Scientist: The target is a DUF3599 family protein from an unclassified Exiguobacterium.

Target sequence: MAFEEMLSDRCTIKRQIPLEPSYDDYGNPVTETTLGTIATNVPCYMVRKTHDLIQSTSYQTLRENWKVTFPIDADVQVNDILIIDDMELVAGTPRNVKDHHLSVFATQDIAL

Starting binder: DDEDVKEILKAIDEFQKEFGVSEEDVRNMFRILRDFLKKLRKPGSANGRTAKRFMDALLNYLQDQFSDVDDDVVEDLMFEMFGYLAALEERRRD

Colleague: All structures and binding outcomes here are computed predictions, not measurements.

Scientist: What does E89D do? The binder's E89, in helix 4, only grazes target M1.

Colleague: It is predicted to be harmless, with no gain either, so the parent sequence stays. The shorter aspartate has no lasting target contact, suggesting that the original touch contributes little.

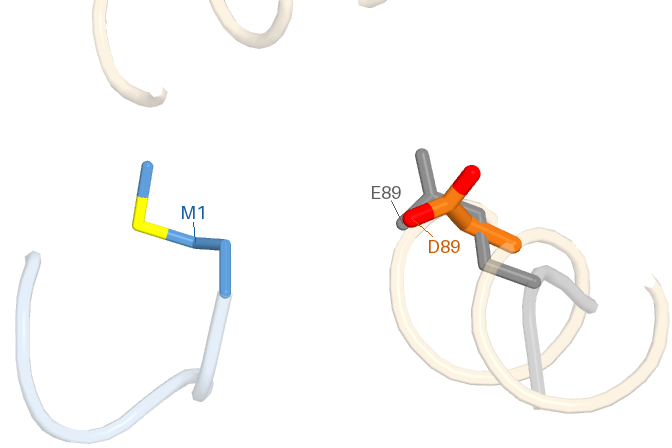
E89D beside target M1, with the old side chain gray, the new one orange and target residues blue. Throughout, dashed lines are the polar contacts of just the one model drawn; the text goes by what most predictions agree on, which may be fewer bonds.

Scientist: What about F79I? This helix 4 phenylalanine rests against target F3, L7, Y45 and T69.

Colleague: The candidate ranks worse and is dropped. The model cannot place it confidently on the target. Perhaps, in this parent sequence, the smaller isoleucine leaves too much of that largely hydrophobic patch uncovered.

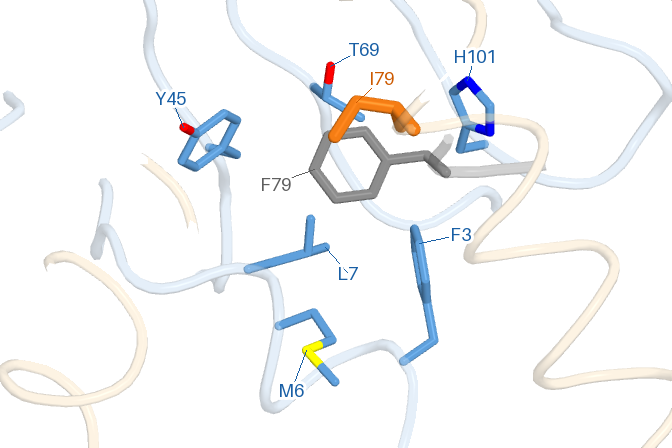
F79I with target F3, M6, L7, Y45, T69 and H101.

Scientist: And S45E+G48S+A51I? The binder's S45 is in a loop with no stable target contact, while G48 and A51 in helix 3 brush target S8.

Colleague: Together they are predicted to be helpful, and this becomes the parent sequence. Binder E45 stays clear and S48 still only brushes target S8, but I51 packs against it. The larger side chain may fill a gap, though its share of the gain isn't isolated.

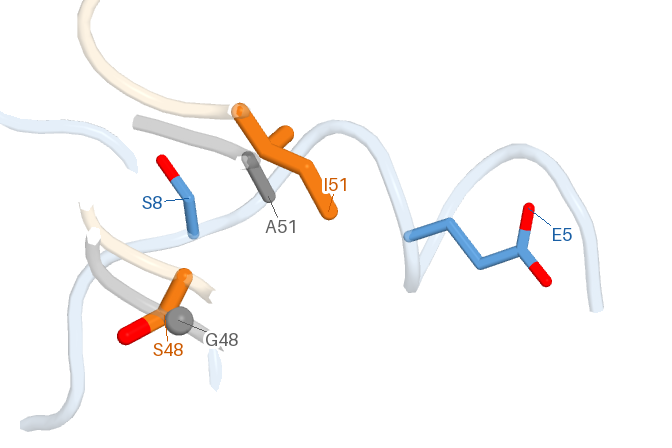
A51I and G48S near target E5 and S8.

Scientist: With the binder's I51 now against target S8, how does I51L fare?

Colleague: It is predicted to be tolerated but no better, so isoleucine stays. Leucine reaches target M6 as well as S8. Either branched hydrophobic shape seems to suffice.

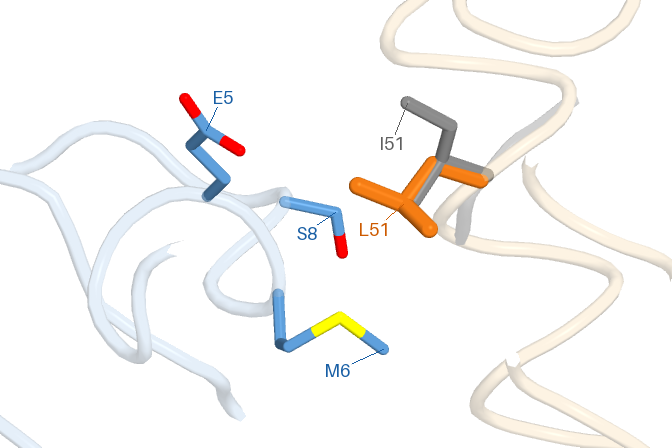
I51L with target E5, M6 and S8.

Scientist: Take F19Y+E75A+G83N. The binder's F19, in helix 1, has no regular target partner. In helix 4, E75 lies against target K67 and forms a salt bridge with it, and G83 skims target F3 and H100.

Colleague: That candidate is far less likely to bind, by the model, and is discarded. No reliable complex emerges. Alanine may leave the lysine uncovered, or asparagine may crowd a tight spot, but their effects can't be separated.

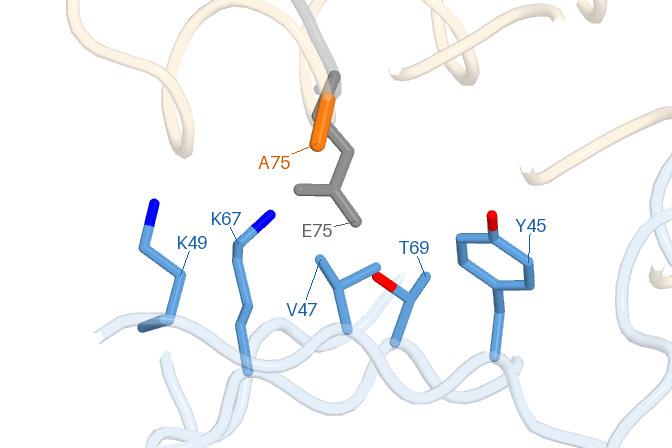
E75A with target Y45, V47, K49, K67 and T69.

Scientist: What of E18R+L59I+E80K+F82L? Binder E18 in helix 1 touches target K98, and L59 in helix 3 touches target Y45. In helix 4, E80 meets target K98 and H100, and F82 meets target M6.

Colleague: The set is predicted to be very damaging and isn't kept. Its placement is uncertain. Turning two acids into bases beside target K98 could cause repulsion, although the hydrophobic substitutions may also matter.

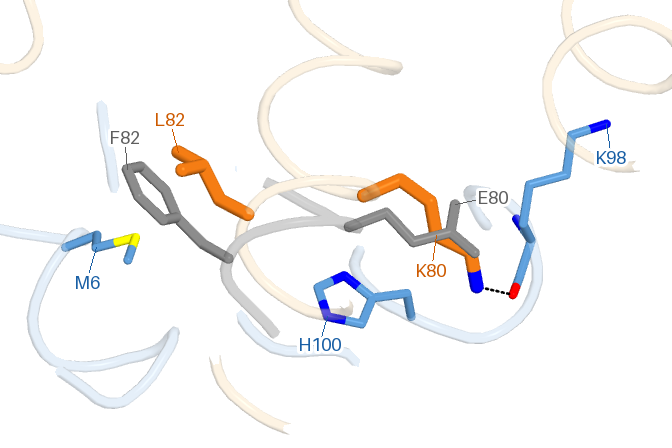
E80K and F82L near target M6, K98 and H100.

Scientist: What happens with F79I in the parent sequence carrying S45E+G48S+A51I? The binder's F79 still touches target F3, L7, Y45 and T69.

Colleague: Here it ranks far better and is carried forward. I79 packs against target F3, T69 and H101. Binder D76 gains a hydrogen bond to target H101, and binder F82 and A86 now reach target F3. The smaller side chain may let helix 4 settle differently. The contacts don't explain why that needs the earlier substitutions, but the prediction clearly depends on the surrounding sequence.

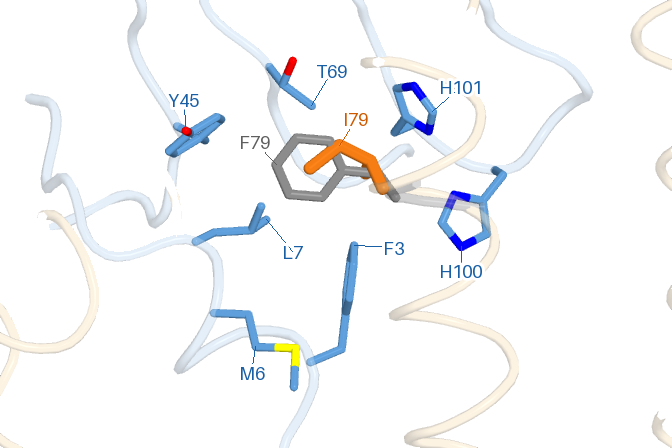
F79I among target F3, M6, L7, Y45, T69, H100 and H101.

Scientist: How about E18D, shortening the binder acid that leans on target K98?

Colleague: It is predicted to be harmful, so glutamate remains. D18 still touches target K98 and adds a hydrogen bond to it through the binder's backbone, but the bond between binder D76 and target H101 disappears. The shorter side chain may shift how the binder sits.

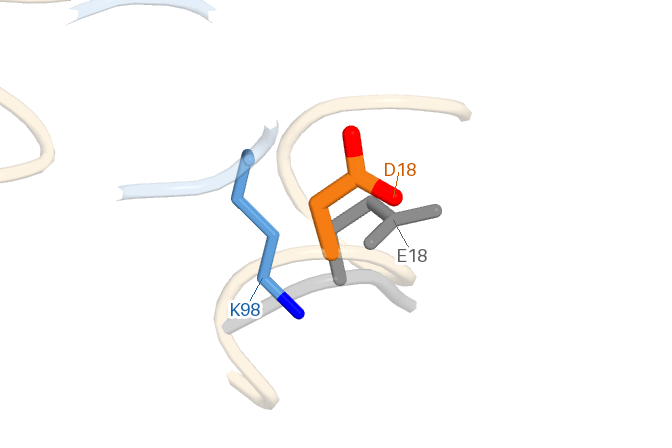
E18D beside target K98.

Scientist: Consider D72H+F82M+G83V+E89V, all in helix 4. D72 forms a salt bridge with target K49, F82 touches target F3 and M6, G83 grazes target F3 and H100, and E89 hydrogen-bonds to the backbone of target M1.

Colleague: This ranks far worse, and the parent sequence stands. The model finds no convincing arrangement. Losing the acid opposite target K49 and putting a bulky valine at binder position 83 are both plausible causes.

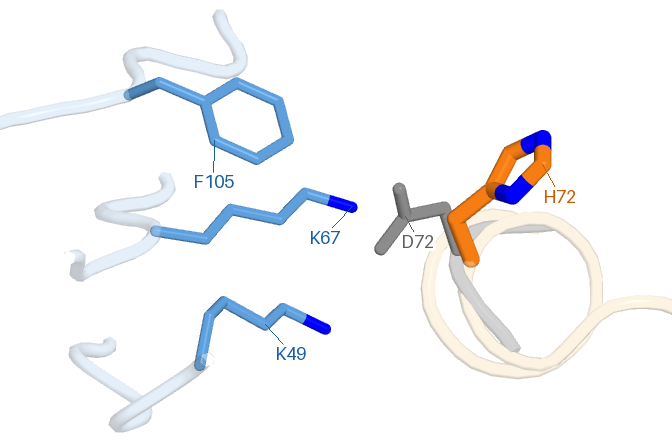
D72H laid onto the parent sequence's pose, with target K49, K67 and F105.

Scientist: And L37T+L59P+F82I? Binder L37 in helix 2 contacts target M6, L59 contacts target Y45, and F82 contacts target F3 and M6.

Colleague: The model makes it much less likely to bind, so it is set aside. Its position on the target is unresolved. Proline could disrupt helix 3, and the other substitutions shrink the hydrophobic cover over target M6.

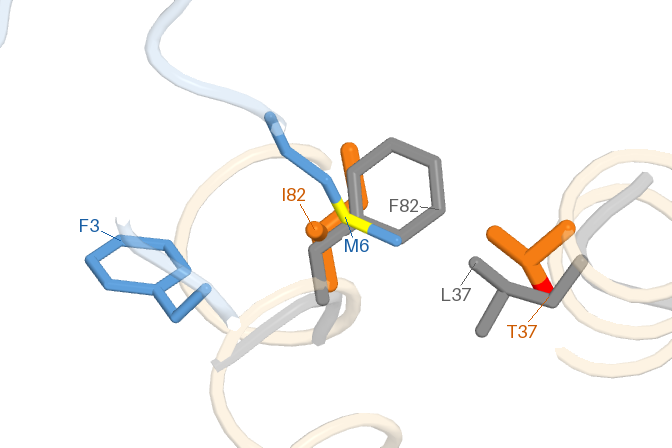
F82I and L37T laid onto the parent sequence's pose, near target F3 and M6.

Scientist: What does G83A do alone? The binder's glycine makes only glancing contact with target F3 and H100.

Colleague: It is predicted to be strongly harmful and is left out. A83 packs against target F3, but binder F82 loses that residue, and binder D76 loses both its contact with target V97 and its hydrogen bond to H101. In this setting, even a methyl group may push helix 4 out of place.

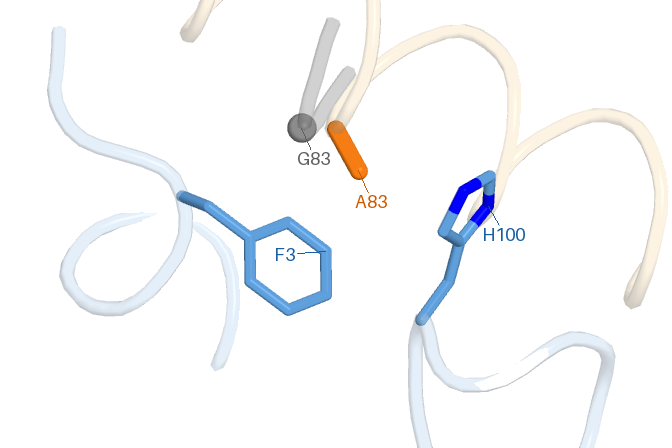
G83A with target F3 and H100.

Scientist: Next is L37F+T50V+E75L+E80M. Binder L37 touches target M6, and T50 in helix 3 has no persistent target contact. E75 forms salt bridges with target K49 and K67, and E80 lies against target K98 and H100.

Colleague: The combination is predicted to be advantageous and becomes the parent sequence. L75 packs against target Y45 and K67, while M80 keeps the glutamate's partners. F37 only brushes target M1, V50 stays clear, and binder F82 loses target F3. Covering the tyrosine ring and the lysine's hydrocarbon stem may make up for the salt bridges, but no single substitution can be credited.

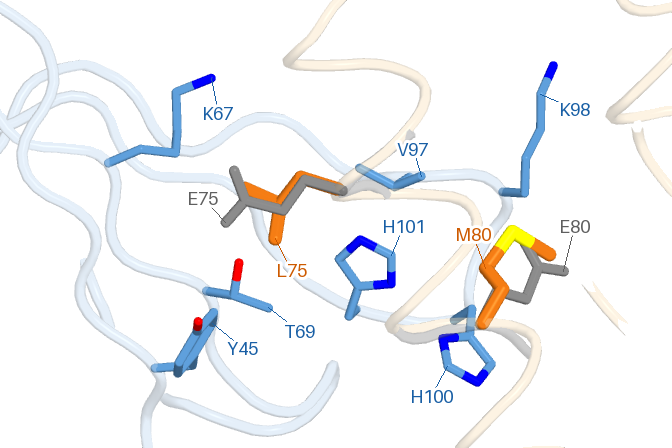
E75L and E80M with target Y45, K67, T69, V97, K98, H100 and H101.

Scientist: How does D76L fare? The binder's aspartate forms a salt bridge with target R95, touches V97 and H101, and hydrogen-bonds to that histidine.

Colleague: It ranks far worse, so aspartate is retained. No dependable pose is predicted. Leucine's side chain can form neither the salt bridge nor the hydrogen bond, which suggests this spot needs more than packing.

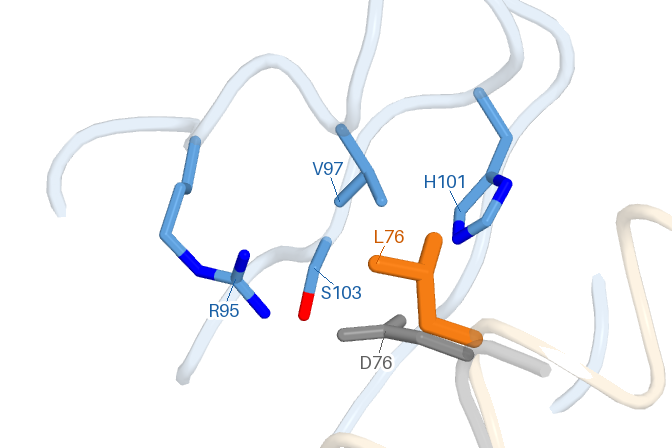
D76L laid onto the parent sequence's pose, with target R95, V97, H101 and S103.

Scientist: What about G83A with L37F+T50V+E75L+E80M in place? The binder's G83 still just skims target F3 and H100.

Colleague: Now the candidate is more likely to bind, by the model, and it is adopted. A83 packs against both residues. In helix 1, binder I8 reaches target H100 and binder E14 reaches target K98. The intervening substitutions may have seated helix 4 so that a methyl group fits.

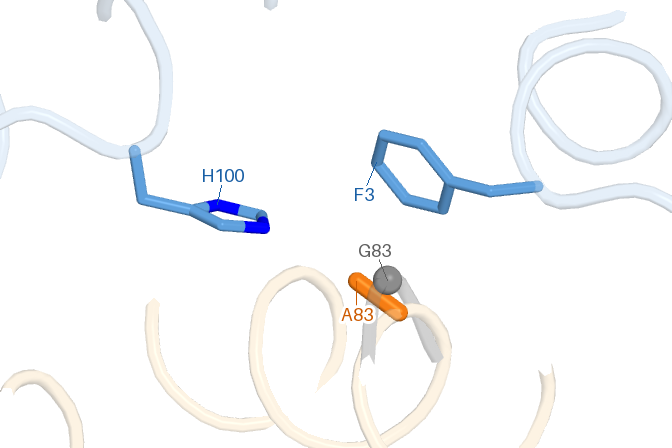
G83A beside target F3 and H100.

Scientist: And F82R, where the binder's ring rests on target M6?

Colleague: That is predicted to be damaging, and phenylalanine stays. Arginine still touches target M6, but other contacts shift. Binder I8, E14 and F15 lose target H100, K98 and V97, respectively, while binder E18 gains target K98 and M80 gains target K98 and H101. A flexible, charged side chain probably suits the methionine less well than a ring does.

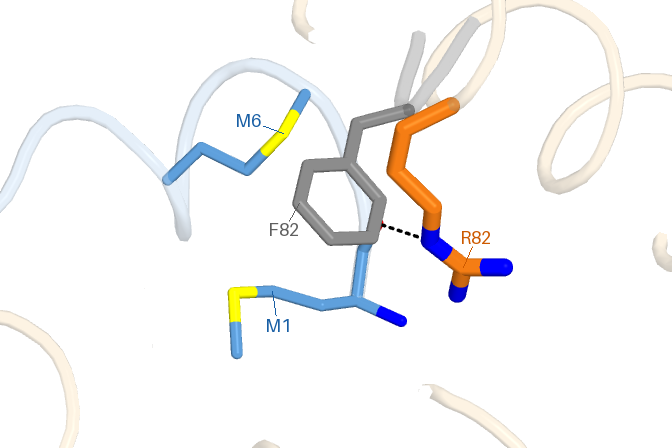
F82R near target M1 and M6.

Scientist: What does Q63L change? This helix 3 glutamine has no sustained contact with the target.

Colleague: The ranking is essentially unchanged, as is the parent sequence. Leucine doesn't engage the target either, which probably explains it. Binder L40 and I51 pick up target M6 and binder L75 loses target V47, with no evident net effect.

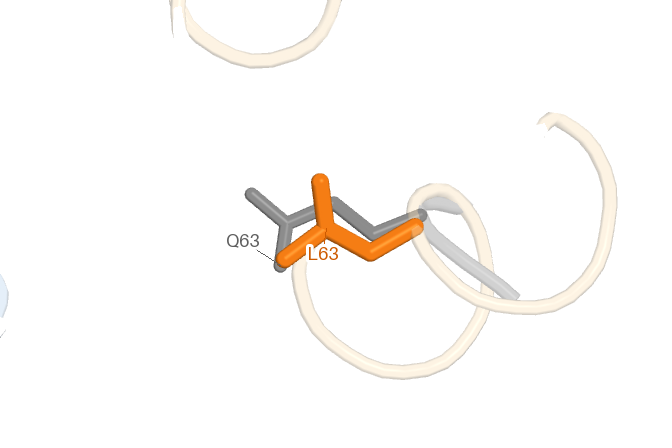
Q63L, with no target residue close enough to draw.

Scientist: Take I51F+K52F+D56E in helix 3. I51 touches target S8. K52 lies against target D9 and Y45, with a salt bridge to D9 and a hydrogen bond to the backbone of target M46. D56 hydrogen-bonds to target Y45.

Colleague: The candidate is predicted to be severely harmed and goes no further. F51 moves to target M1 and M6, F52 touches target Y45 and M46 without the polar bonds, and E56 scarcely reaches Y45. Binder M55 also loses its backbone hydrogen bond to that tyrosine, while binder F37 loses target M6 and A83 loses target H100. Ring packing apparently cannot replace this polar network.

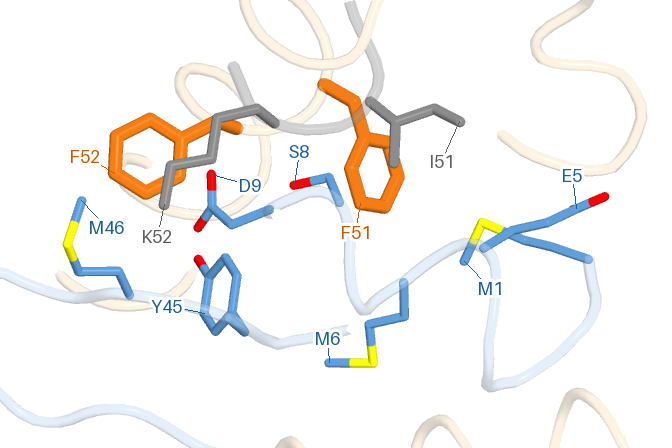
K52F and I51F with target M1, E5, M6, S8, D9, Y45 and M46.

Scientist: How about E14D+D76Q+A86V? Binder E14 touches target K98, D76 touches target V97 and hydrogen-bonds to H101, and A86 rests on target F3.

Colleague: It ranks much worse and is rejected. D14 and V86 lose touch with the target, although Q76 hydrogen-bonds to both target H100 and H101. Binder D72 trades target K49 for R95, binder F37 loses target M6, and L75 loses target V47. The new bonds seem unable to offset that rearrangement, whose cause isn't isolated.

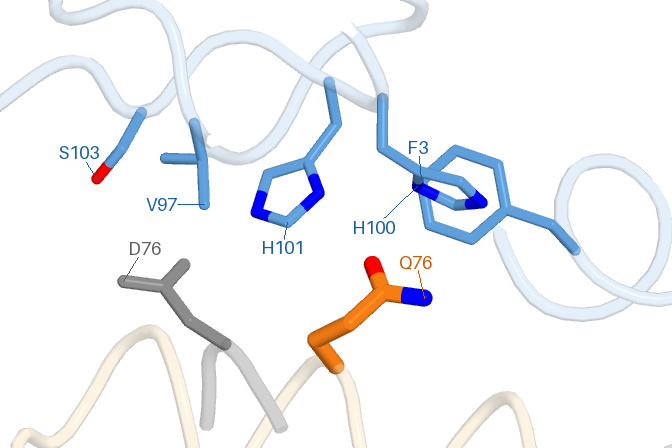
D76Q with target F3, V97, H100, H101 and S103.

Scientist: And D56V+L75Q+M80R? Binder D56 hydrogen-bonds to target Y45, L75 covers target Y45, V47 and K67, and M80 touches target V97 and H100.

Colleague: By the model, it is far less likely to bind, so the parent sequence is kept. No trustworthy complex appears. Valine's side chain cannot hydrogen-bond, glutamine is less hydrophobic, and arginine brings positive charge near target K98. Any of these could contribute.

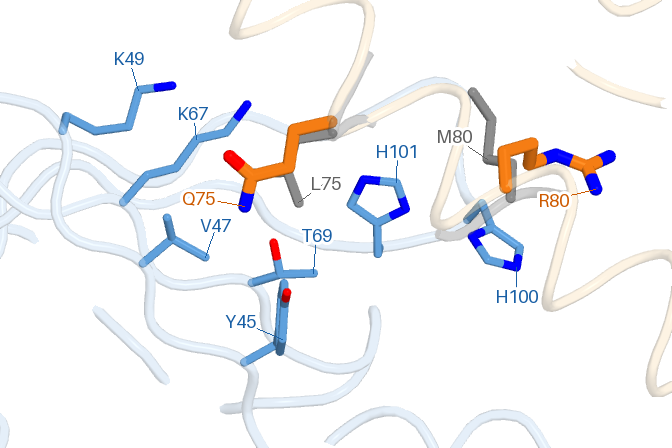
L75Q and M80R with target Y45, V47, K49, K67, T69, H100 and H101.

Scientist: Which design is best overall?

Colleague: The one carrying L37F+S45E+G48S+T50V+A51I+E75L+F79I+E80M+G83A. It ranks far better than the start, with a confidently predicted interface.

Final binder: DDEDVKEILKAIDEFQKEFGVSEEDVRNMFRILRDFFKKLRKPGEANSRVIKRFMDALLNYLQDQFSDVDDDVVLDLMIMMFAYLAALEERRRD

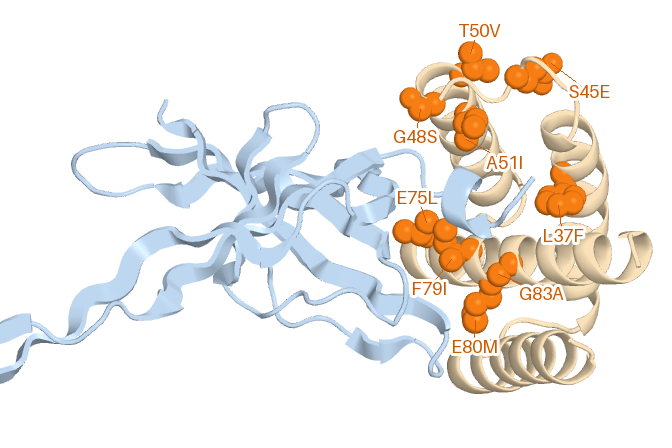
The final complex, with the target pale blue, the binder pale orange and side chains that differ from the start as orange spheres.

Scientist: So what does this target want from a binder?

Colleague: The predictions favor a hydrophobic core with well-placed polar partners around it. In helix 4, binder I79, A83 and A86 cover target F3, and F82 covers target M6, alongside F37 and M55 from other helices. Binder L75 lies over target Y45, V47 and K67, and M80 against target V97 and H100. Position 51 accepts isoleucine or leucine beside target S8.

On the polar side, they favor keeping binder K52 opposite target D9, D56 at target Y45, D72 near target K49 and K67, D76 at target H101, and E18 at target K98. Much of this support comes from grouped substitutions, but D76 and E18 have evidence from single ones.

They disfavor leucine at binder position 76, aspartate at 18 and arginine at 82. Less certainly, they argue against positive charge near target K98, anything larger than alanine at 83, and proline in helix 3. Finally, isoleucine at 79 and alanine at 83 are favored only in the right surroundings, so a substitution that ranks worse can be worth revisiting after the rest of the binder changes.